# Designing a minibinder for ribonuclease H

The target is ribonuclease H from Microvirga tunisiensis.

Target sequence: MTNEHAEPVIVAYVNGHTVGNPGPGGWGIAALAKNGTFQELSGTALGSVTNNQMELLAAIALFSRLDRRTEVIVYADSQYLIHGMNEYLAKWKQKAWRTSDGKPVKNAEFWILLDRLTSRHRVTWNWVPGQFISPGNDVADRLAQTAANSQQLAA

Starting binder sequence: MLKPFPSSFIKEAKKQAKKMSVEEVIKKLFKQPKSDEDLRRLVLLILAVFLGEDLDPKVRTRTR

A model of the two together, with the target as the first chain:
Amino acid sequence: MTNEHAEPVIVAYVNGHTVGNPGPGGWGIAALAKNGTFQELSGTALGSVTNNQMELLAAIALFSRLDRRTEVIVYADSQYLIHGMNEYLAKWKQKAWRTSDGKPVKNAEFWILLDRLTSRHRVTWNWVPGQFISPGNDVADRLAQTAANSQQLAA
Amino acid sequence: MLKPFPSSFIKEAKKQAKKMSVEEVIKKLFKQPKSDEDLRRLVLLILAVFLGEDLDPKVRTRTR
Repeated sequence: MTNEHAEPVIVAYVNGHTVGNPGPGGWGIAALAKNGTFQELSGTALGSVTNNQMELLAAIALFSRLDRRTEVIVYADSQYLIHGMNEYLAKWKQKAWRTSDGKPVKNAEFWILLDRLTSRHRVTWNWVPGQFISPGNDVADRLAQTAANSQQLAA
Repeated sequence: MLKPFPSSFIKEAKKQAKKMSVEEVIKKLFKQPKSDEDLRRLVLLILAVFLGEDLDPKVRTRTR
């Protein structure tokens, strides 16, 4: 049919979790490629981190591991992540990553990194409700919780 | 598919993270990376500073 191969397509659920806030943290990813390959990825953070930082880190971990231009359909239950990427990113860039009172945007270092990682990809950011509504989100959430809890026990 | 980082990049990031303050790492963020490789190295540096030594997360792959 077509001789032009479409760029790869993946659907990914990302989630972050902390024990306390701030506290030990973990992040999780559940990703499904068009060819049926399914991957789970998770990691921990050392030291004390916030929930919002782990939500950002989950997305960063996802995009940092793509080795070519990809269409990525992202689902997350984090309003912070989804609204940041869909609504605030352009405004932050326009204002040099400062708020109206001249202070740096919180977590600007993570937002800048994520923006740069996603710029060569075709990315769609979709919010989903948590808990038992999206099986992919439940997987990512459980991965993040397990990782965060393992970090607490190793403390 | 999600690919692991090259081991040489991870080793370099850990080494640099021990030598650099958070402020120095953040200054690198505001400079345009010259290539995708420089961006990936910057990612690993940020992860090393904020996540410590866990740069090689658990990965499980299934084909269905």

Every structure and binding outcome described here is a computer prediction, not a measurement.

## Trial 1: F5→E

Binder F5, in the N-terminal loop, rests against target S64 and R65. What happens with glutamate there?

The variant is expected to be a weaker binder than the start. It cannot be placed reliably on the target, which suggests that a possible charge pair with R65 does not make up for the ring.

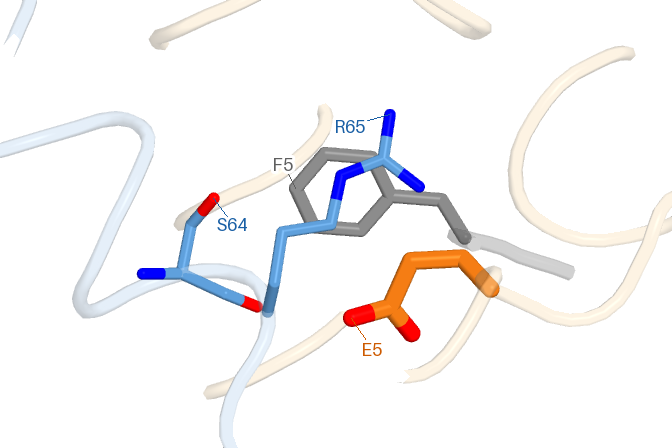
F5→E beside target S64 and R65, with the old side chain gray, the new one orange and target residues blue. Each close-up shows one of several predicted models, with close polar atoms joined by dashes; some don't hold up in repeat predictions, and the text doesn't count them.

## Trial 2: V59→I

Binder V59, just before the C-terminal strand, touches target L41. What does a slightly longer side chain do?

It is predicted to boost binding greatly, and this design becomes the running best. I59 keeps L41 and also reaches target Q39, so its extra carbon probably fills space along the target's strand.

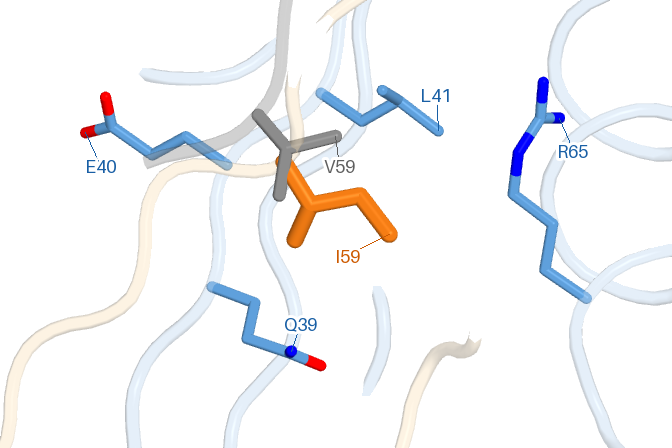
V59→I with target Q39, E40, L41 and R65.

## Trial 3: R64→V

The binder's last residue, R64, only grazes target G36. How does valine compare?

Predicted binding is about the same, so the running best stands. V64 forms a backbone hydrogen bond with G36 and touches target F38, but contacts at this tip seem to add little.

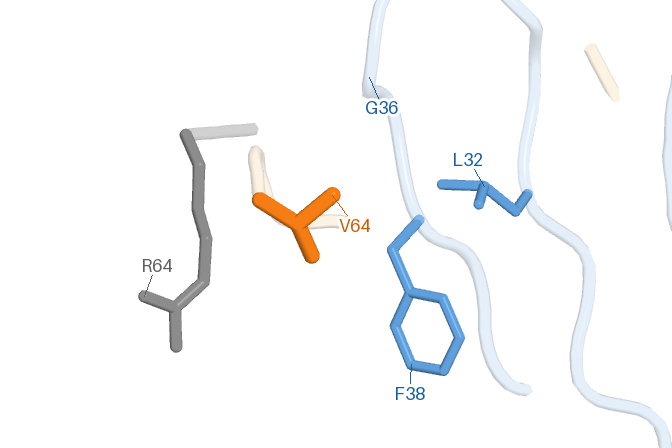
R64→V with target L32, G36 and F38.

## Trial 4: F5→P

Binder F5 still lies against target S64 and R65. What if it becomes proline?

A much weaker binder is expected, and the mutation is dropped. No dependable pose emerges. Like glutamate, proline lacks the broad aromatic face, and it may also constrain the loop.

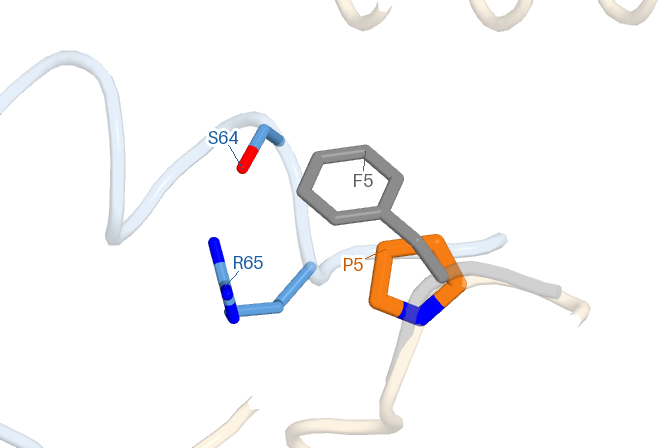
F5→P with target S64 and R65.

## Trial 5: M1→Y

Binder M1 nestles among target I10, A31, L32, A33, T37 and Q39. How does tyrosine fare there?

It is predicted to diminish binding sharply, so methionine stays. Y1 reaches target P8 and hydrogen-bonds to N35, but leaves A31, L32 and Q39. The rigid ring probably cannot settle where flexible methionine does.

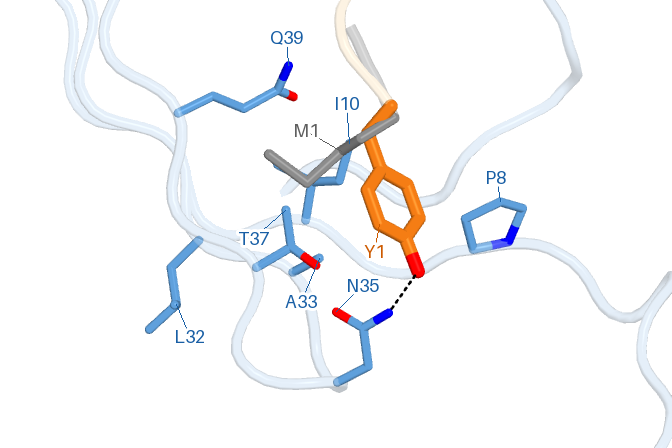
M1→Y with target P8, I10, L32, A33, N35, T37 and Q39.

## Trial 6: K3→L + L42→S + F50→L

Binder K3 makes a backbone hydrogen bond with target R65 and touches D67. In the binder's third helix, L42 meets target L113 and F50 meets E109. What do these mutations do together?

The variant is expected to be a far weaker binder and is discarded. Its position on the target is uncertain. Losing a positive charge near D67 or nonpolar bulk in the helix could each contribute.

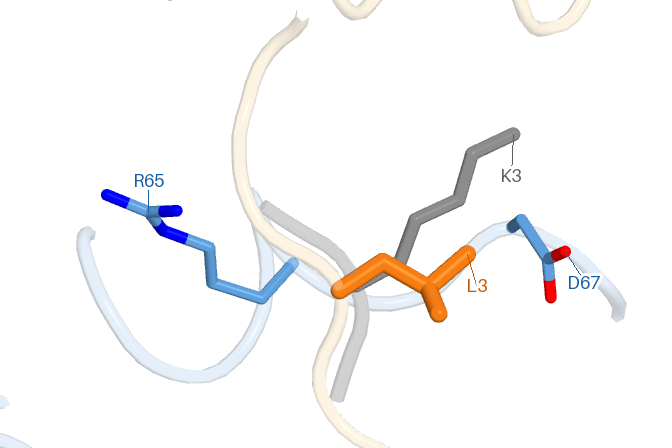
K3→L with target R65 and D67.

## Trial 7: E53→K

Binder E53, in the loop after the third helix, only brushes target W27 and the stretch from G43 to L46. Does reversing its charge matter?

The reversal is predicted to diminish binding and is not kept. K53 has only faint contact with target T44, Q151 and A154, while binder D56 gains a salt bridge to target R65. These contacts do not explain the decline.

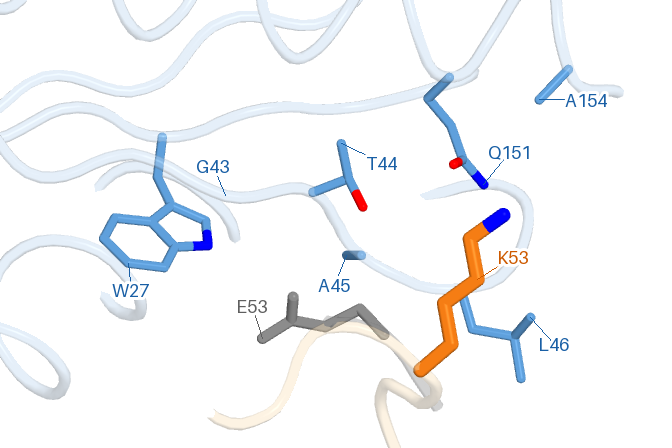
E53→K with target W27, G43 to L46, Q151 and A154.

## Trial 8: F5→I + I59→K + T61→I

Binder F5 touches target S64 and R65, I59 touches Q39 and L41, and the binder's strand residue T61 hydrogen-bonds to Q39. What follows from replacing all three?

The set is predicted to diminish binding greatly and is left behind. No reliable complex forms. The missing ring, a charge beside L41 and the lost hydroxyl are all plausible causes that this trial cannot separate.

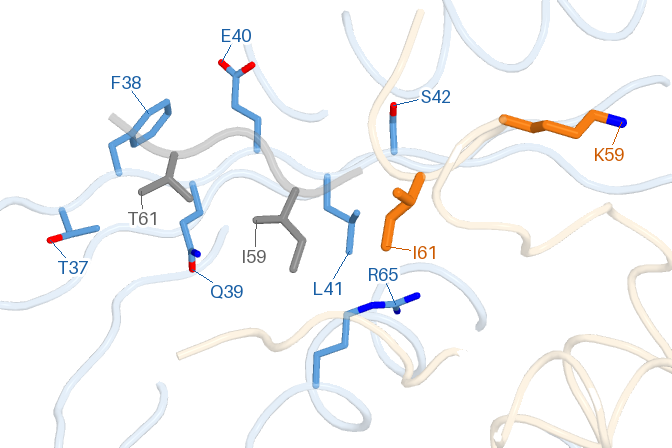
T61→I and I59→K laid onto the earlier design's pose, with target T37 to S42 and R65.

## Trial 9: G52→A + E53→L + R60→N

Binder loop residues G52 and E53 skim the target around L46, while strand residue R60 pairs its backbone with target E40. How does this combination fare?

A far weaker binder is expected, so the running best stands. The pose is too uncertain to read. Altered loop geometry or asparagine's low preference for strands might be involved.

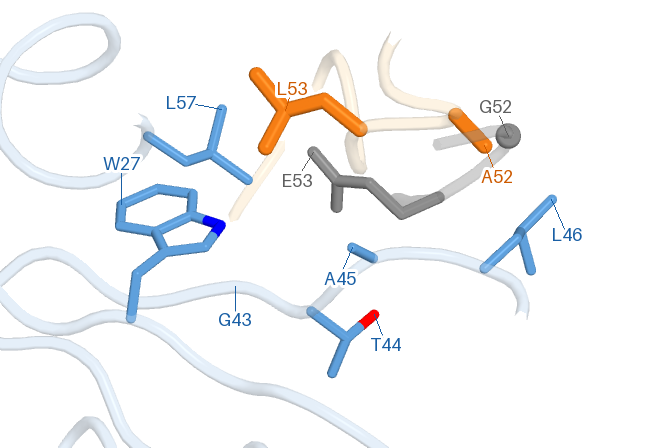
E53→L and G52→A with target W27, G43 to L46 and L57.

## Trial 10: L29→V

Binder L29, in the second helix, touches target E109, I112 and L113, and its backbone hydrogen-bonds to R116. What does a shorter side chain do?

This design is expected to be a stronger binder and becomes the running best. V29 keeps the side-chain contacts, although binder residues 29 and 31 lose their bonds to R116. Binder I26, F30 and Q32 newly reach target E109, A108 and I112, respectively, so valine may let the helices sit closer.

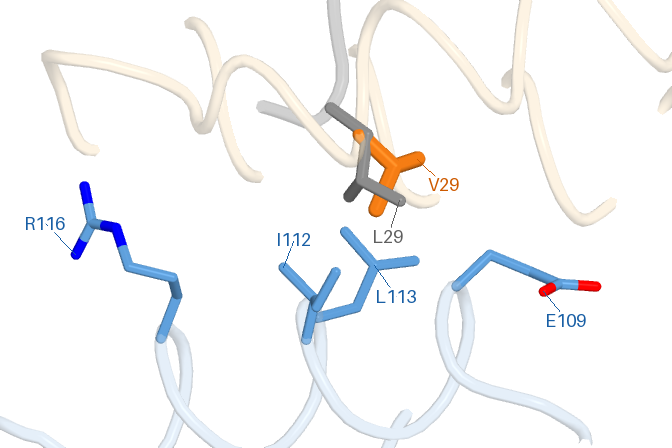
L29→V with target E109, I112, L113 and R116.

## Trial 11: P57→D

Binder loop residue P57 sits against target W27, L41 and S42. What if it becomes aspartate?

The mutation is predicted to diminish binding, and proline stays. D57 makes no lasting contact with the target. Proline's nonpolar ring probably suits the tryptophan and leucine better than a charge does, and may steady the loop.

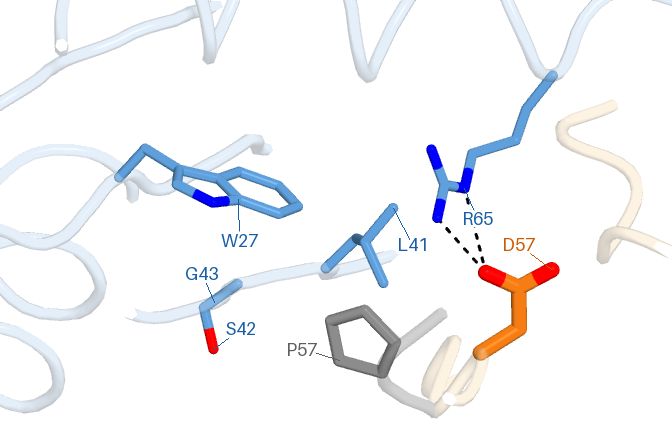
P57→D with target W27, L41, S42, G43 and R65.

## Trial 12: L39→F + L51→V + R60→Q

In the binder's third helix, L39 touches target R116 and L117, and L51 touches A45 and L57 and bonds to the backbone of L46. Binder R60 pairs with target E40. What is the joint effect?

The variant is expected to be a much weaker binder and is rejected. Q60 keeps the backbone pairing, but V51 hardly reaches the target, and F39 gains target L113 as binder V43 loses it. The helix may be reseated, though no single mutation can be blamed.

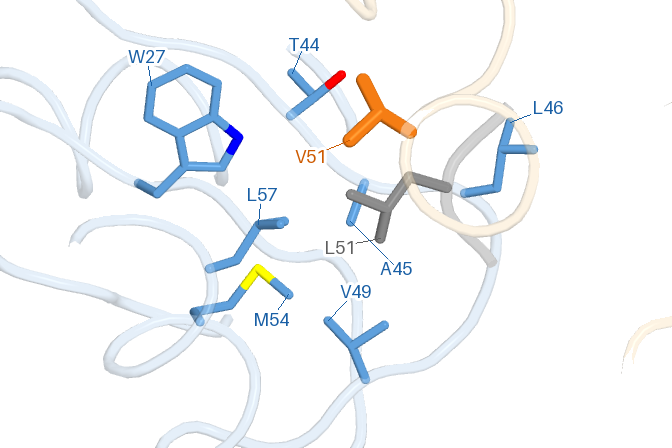
L51→V with target W27, T44, A45, L46, V49, M54 and L57.

## Trial 13: R64→V

Binder R64 still has only a glancing contact with target G36. What does valine do now that V29 is present?

Predicted binding is essentially unchanged, and the running best stands. V64 again bonds to the G36 backbone and touches target F38, with no evident benefit.

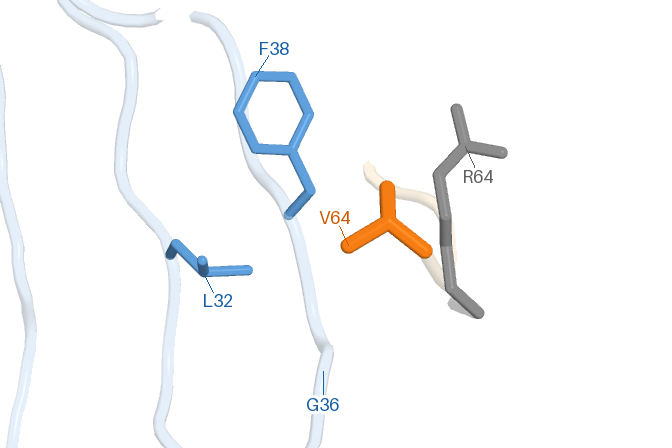
R64→V with target L32, G36 and F38.

## Trial 14: K3→R + L44→Y + R64→V

Binder K3 bonds to the backbone of target R65 and touches D67. Binder L44, in the third helix, has no lasting target contact, and R64 grazes target G36. What do these mutations yield?

Together they are predicted to boost binding, and all three enter the running best. R3 keeps the backbone bond and adds a salt bridge to D67, Y44 stays off the target, and V64 engages G36 and F38. Since R64→V alone was neutral, the salt bridge is a plausible contributor, but an indirect effect of Y44 cannot be excluded.

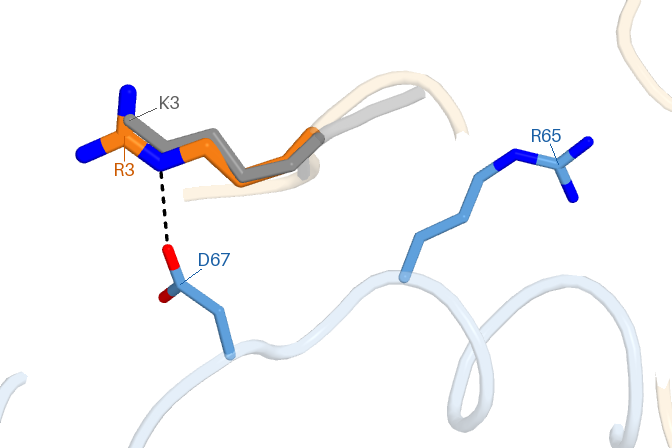
K3→R with target R65 and D67.

## Trial 15: F50→L

Binder F50 now touches target L57 and F110 and forms a backbone hydrogen bond with target L46. How does leucine compare?

It is predicted to diminish binding severely and is dropped. L50 gives up those contacts and merely brushes target E109. Leucine is probably too small to span this hydrophobic patch.

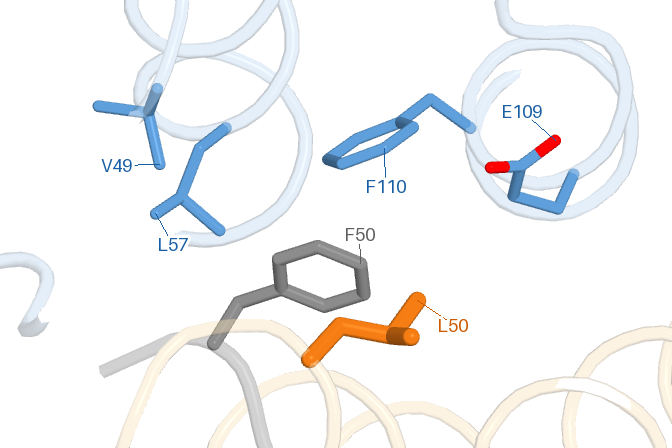
F50→L with target V49, L57, E109 and F110.

## Trial 16: E53→V

Binder E53 has no persistent target contact in the running best. What happens with valine?

A much weaker binder is expected, so glutamate stays. The variant has no trustworthy pose, and contacts offer no explanation. Taken with the lysine result, this hints that glutamate helps through overall charge or loop shape.

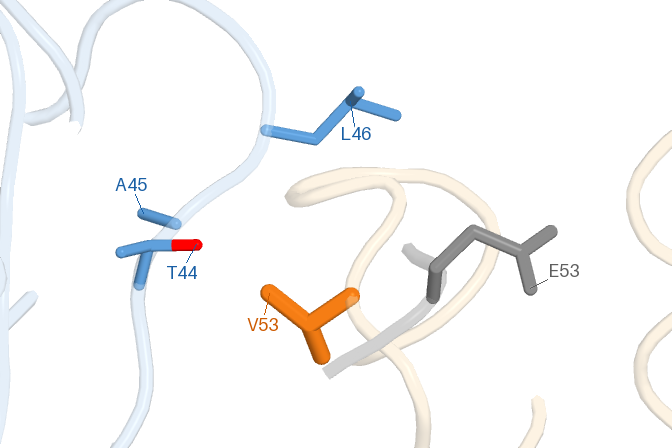
E53→V laid onto the earlier design's pose, with target T44, A45 and L46.

## Trial 17: F30→R

Binder F30, in the second helix, covers target P104, A108, E109 and I112. What does arginine do here?

The swap is predicted to diminish binding greatly and is not adopted. R30 forms a salt bridge with E109 and keeps I112, but loses P104 and A108. An exposed charge pair probably cannot repay the lost nonpolar contact.

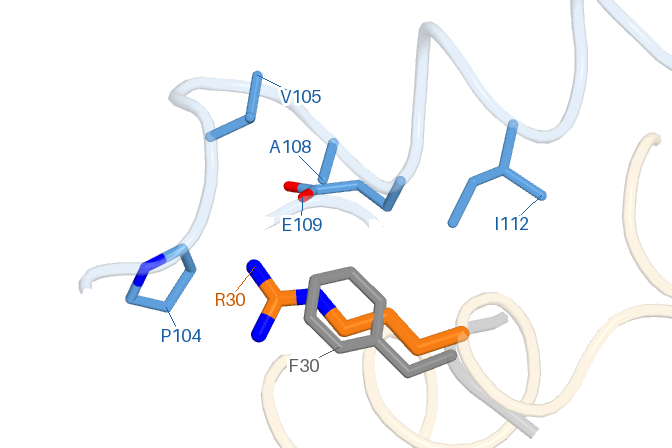
F30→R with target P104, V105, A108, E109 and I112.

## Trial 18: I26→V + D54→T + T63→Q

Binder I26, in the second helix, touches target E109. Binder loop residue D54 hydrogen-bonds to both the backbone and side chain of target T44, and strand residue T63 skims target G36. How does the triple variant fare?

It is expected to be a weaker binder, leaving the running best in place. V26 still touches E109, Q63 bonds to the backbone of target N35 and G36, and T54 loses the bond to T44's side chain. That loss may matter, but it is not isolated.

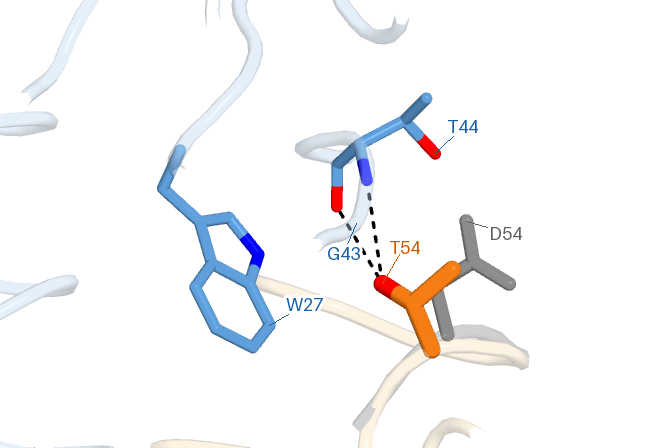
D54→T with target W27, G43 and T44.

## Trial 19: F50→L + E53→V + D54→T

Binder F50 contacts target L46, L57 and F110, binder E53 has no regular partner, and binder D54 bonds to target T44. What happens when all three change?

The combination is predicted to diminish binding greatly and is discarded. V53 reaches target A45 and L57, and T54 still bonds to T44, but L50 again only grazes E109. F50→L and E53→V each caused a large predicted loss alone, so they likely account for much of this one.

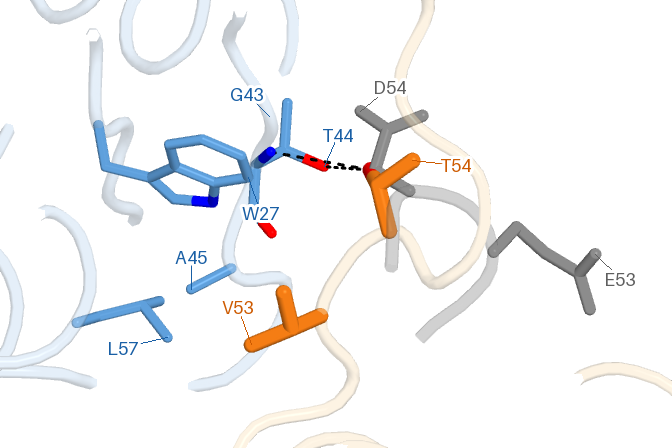
D54→T and E53→V with target W27, G43, T44, A45 and L57.

## The final design

The best design comes from trial 14 and carries K3→R + L29→V + L44→Y + V59→I + R64→V. It has a confidently modelled interface and is expected to be a much stronger binder than the start.

Final binder sequence: MLRPFPSSFIKEAKKQAKKMSVEEVIKKVFKQPKSDEDLRRLVYLILAVFLGEDLDPKIRTRTV

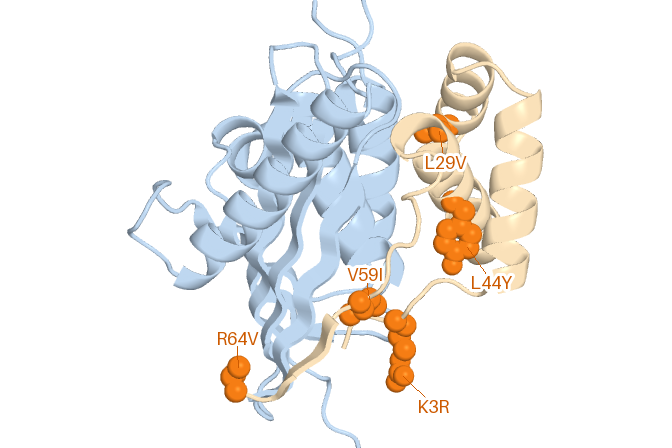
The final complex, with the target pale blue, the binder pale orange and side chains that differ from the start as orange spheres.

## What this target wants from a binder

Against the target's helices, the predictions favor well-fitted nonpolar side chains: valine at binder position 29 beside target I112 and L113, phenylalanine at 30 over P104 and A108, and phenylalanine at 50 against L57 and F110. Binder L39, V43, I46, L47 and L51 complete this face.

Along the target's strand, they favor proline at binder position 57 beside W27 and isoleucine at 59 against Q39 and L41. The binder's R60 and R62 pair their backbones with target E40 and F38, and its D54 bonds to T44. Position 64 accepts arginine or valine.

At the binder's N-terminus, the predictions favor flexible methionine at 1 and an aromatic ring at 5 beside target R65. Arginine at 3, next to target D67, fits well but was only tested in combination.

They disfavor charges in place of binder F5, F30 or P57, a smaller side chain at 50 and tyrosine at 1. They also disfavor replacing binder E53, even though it has almost no contact with the target.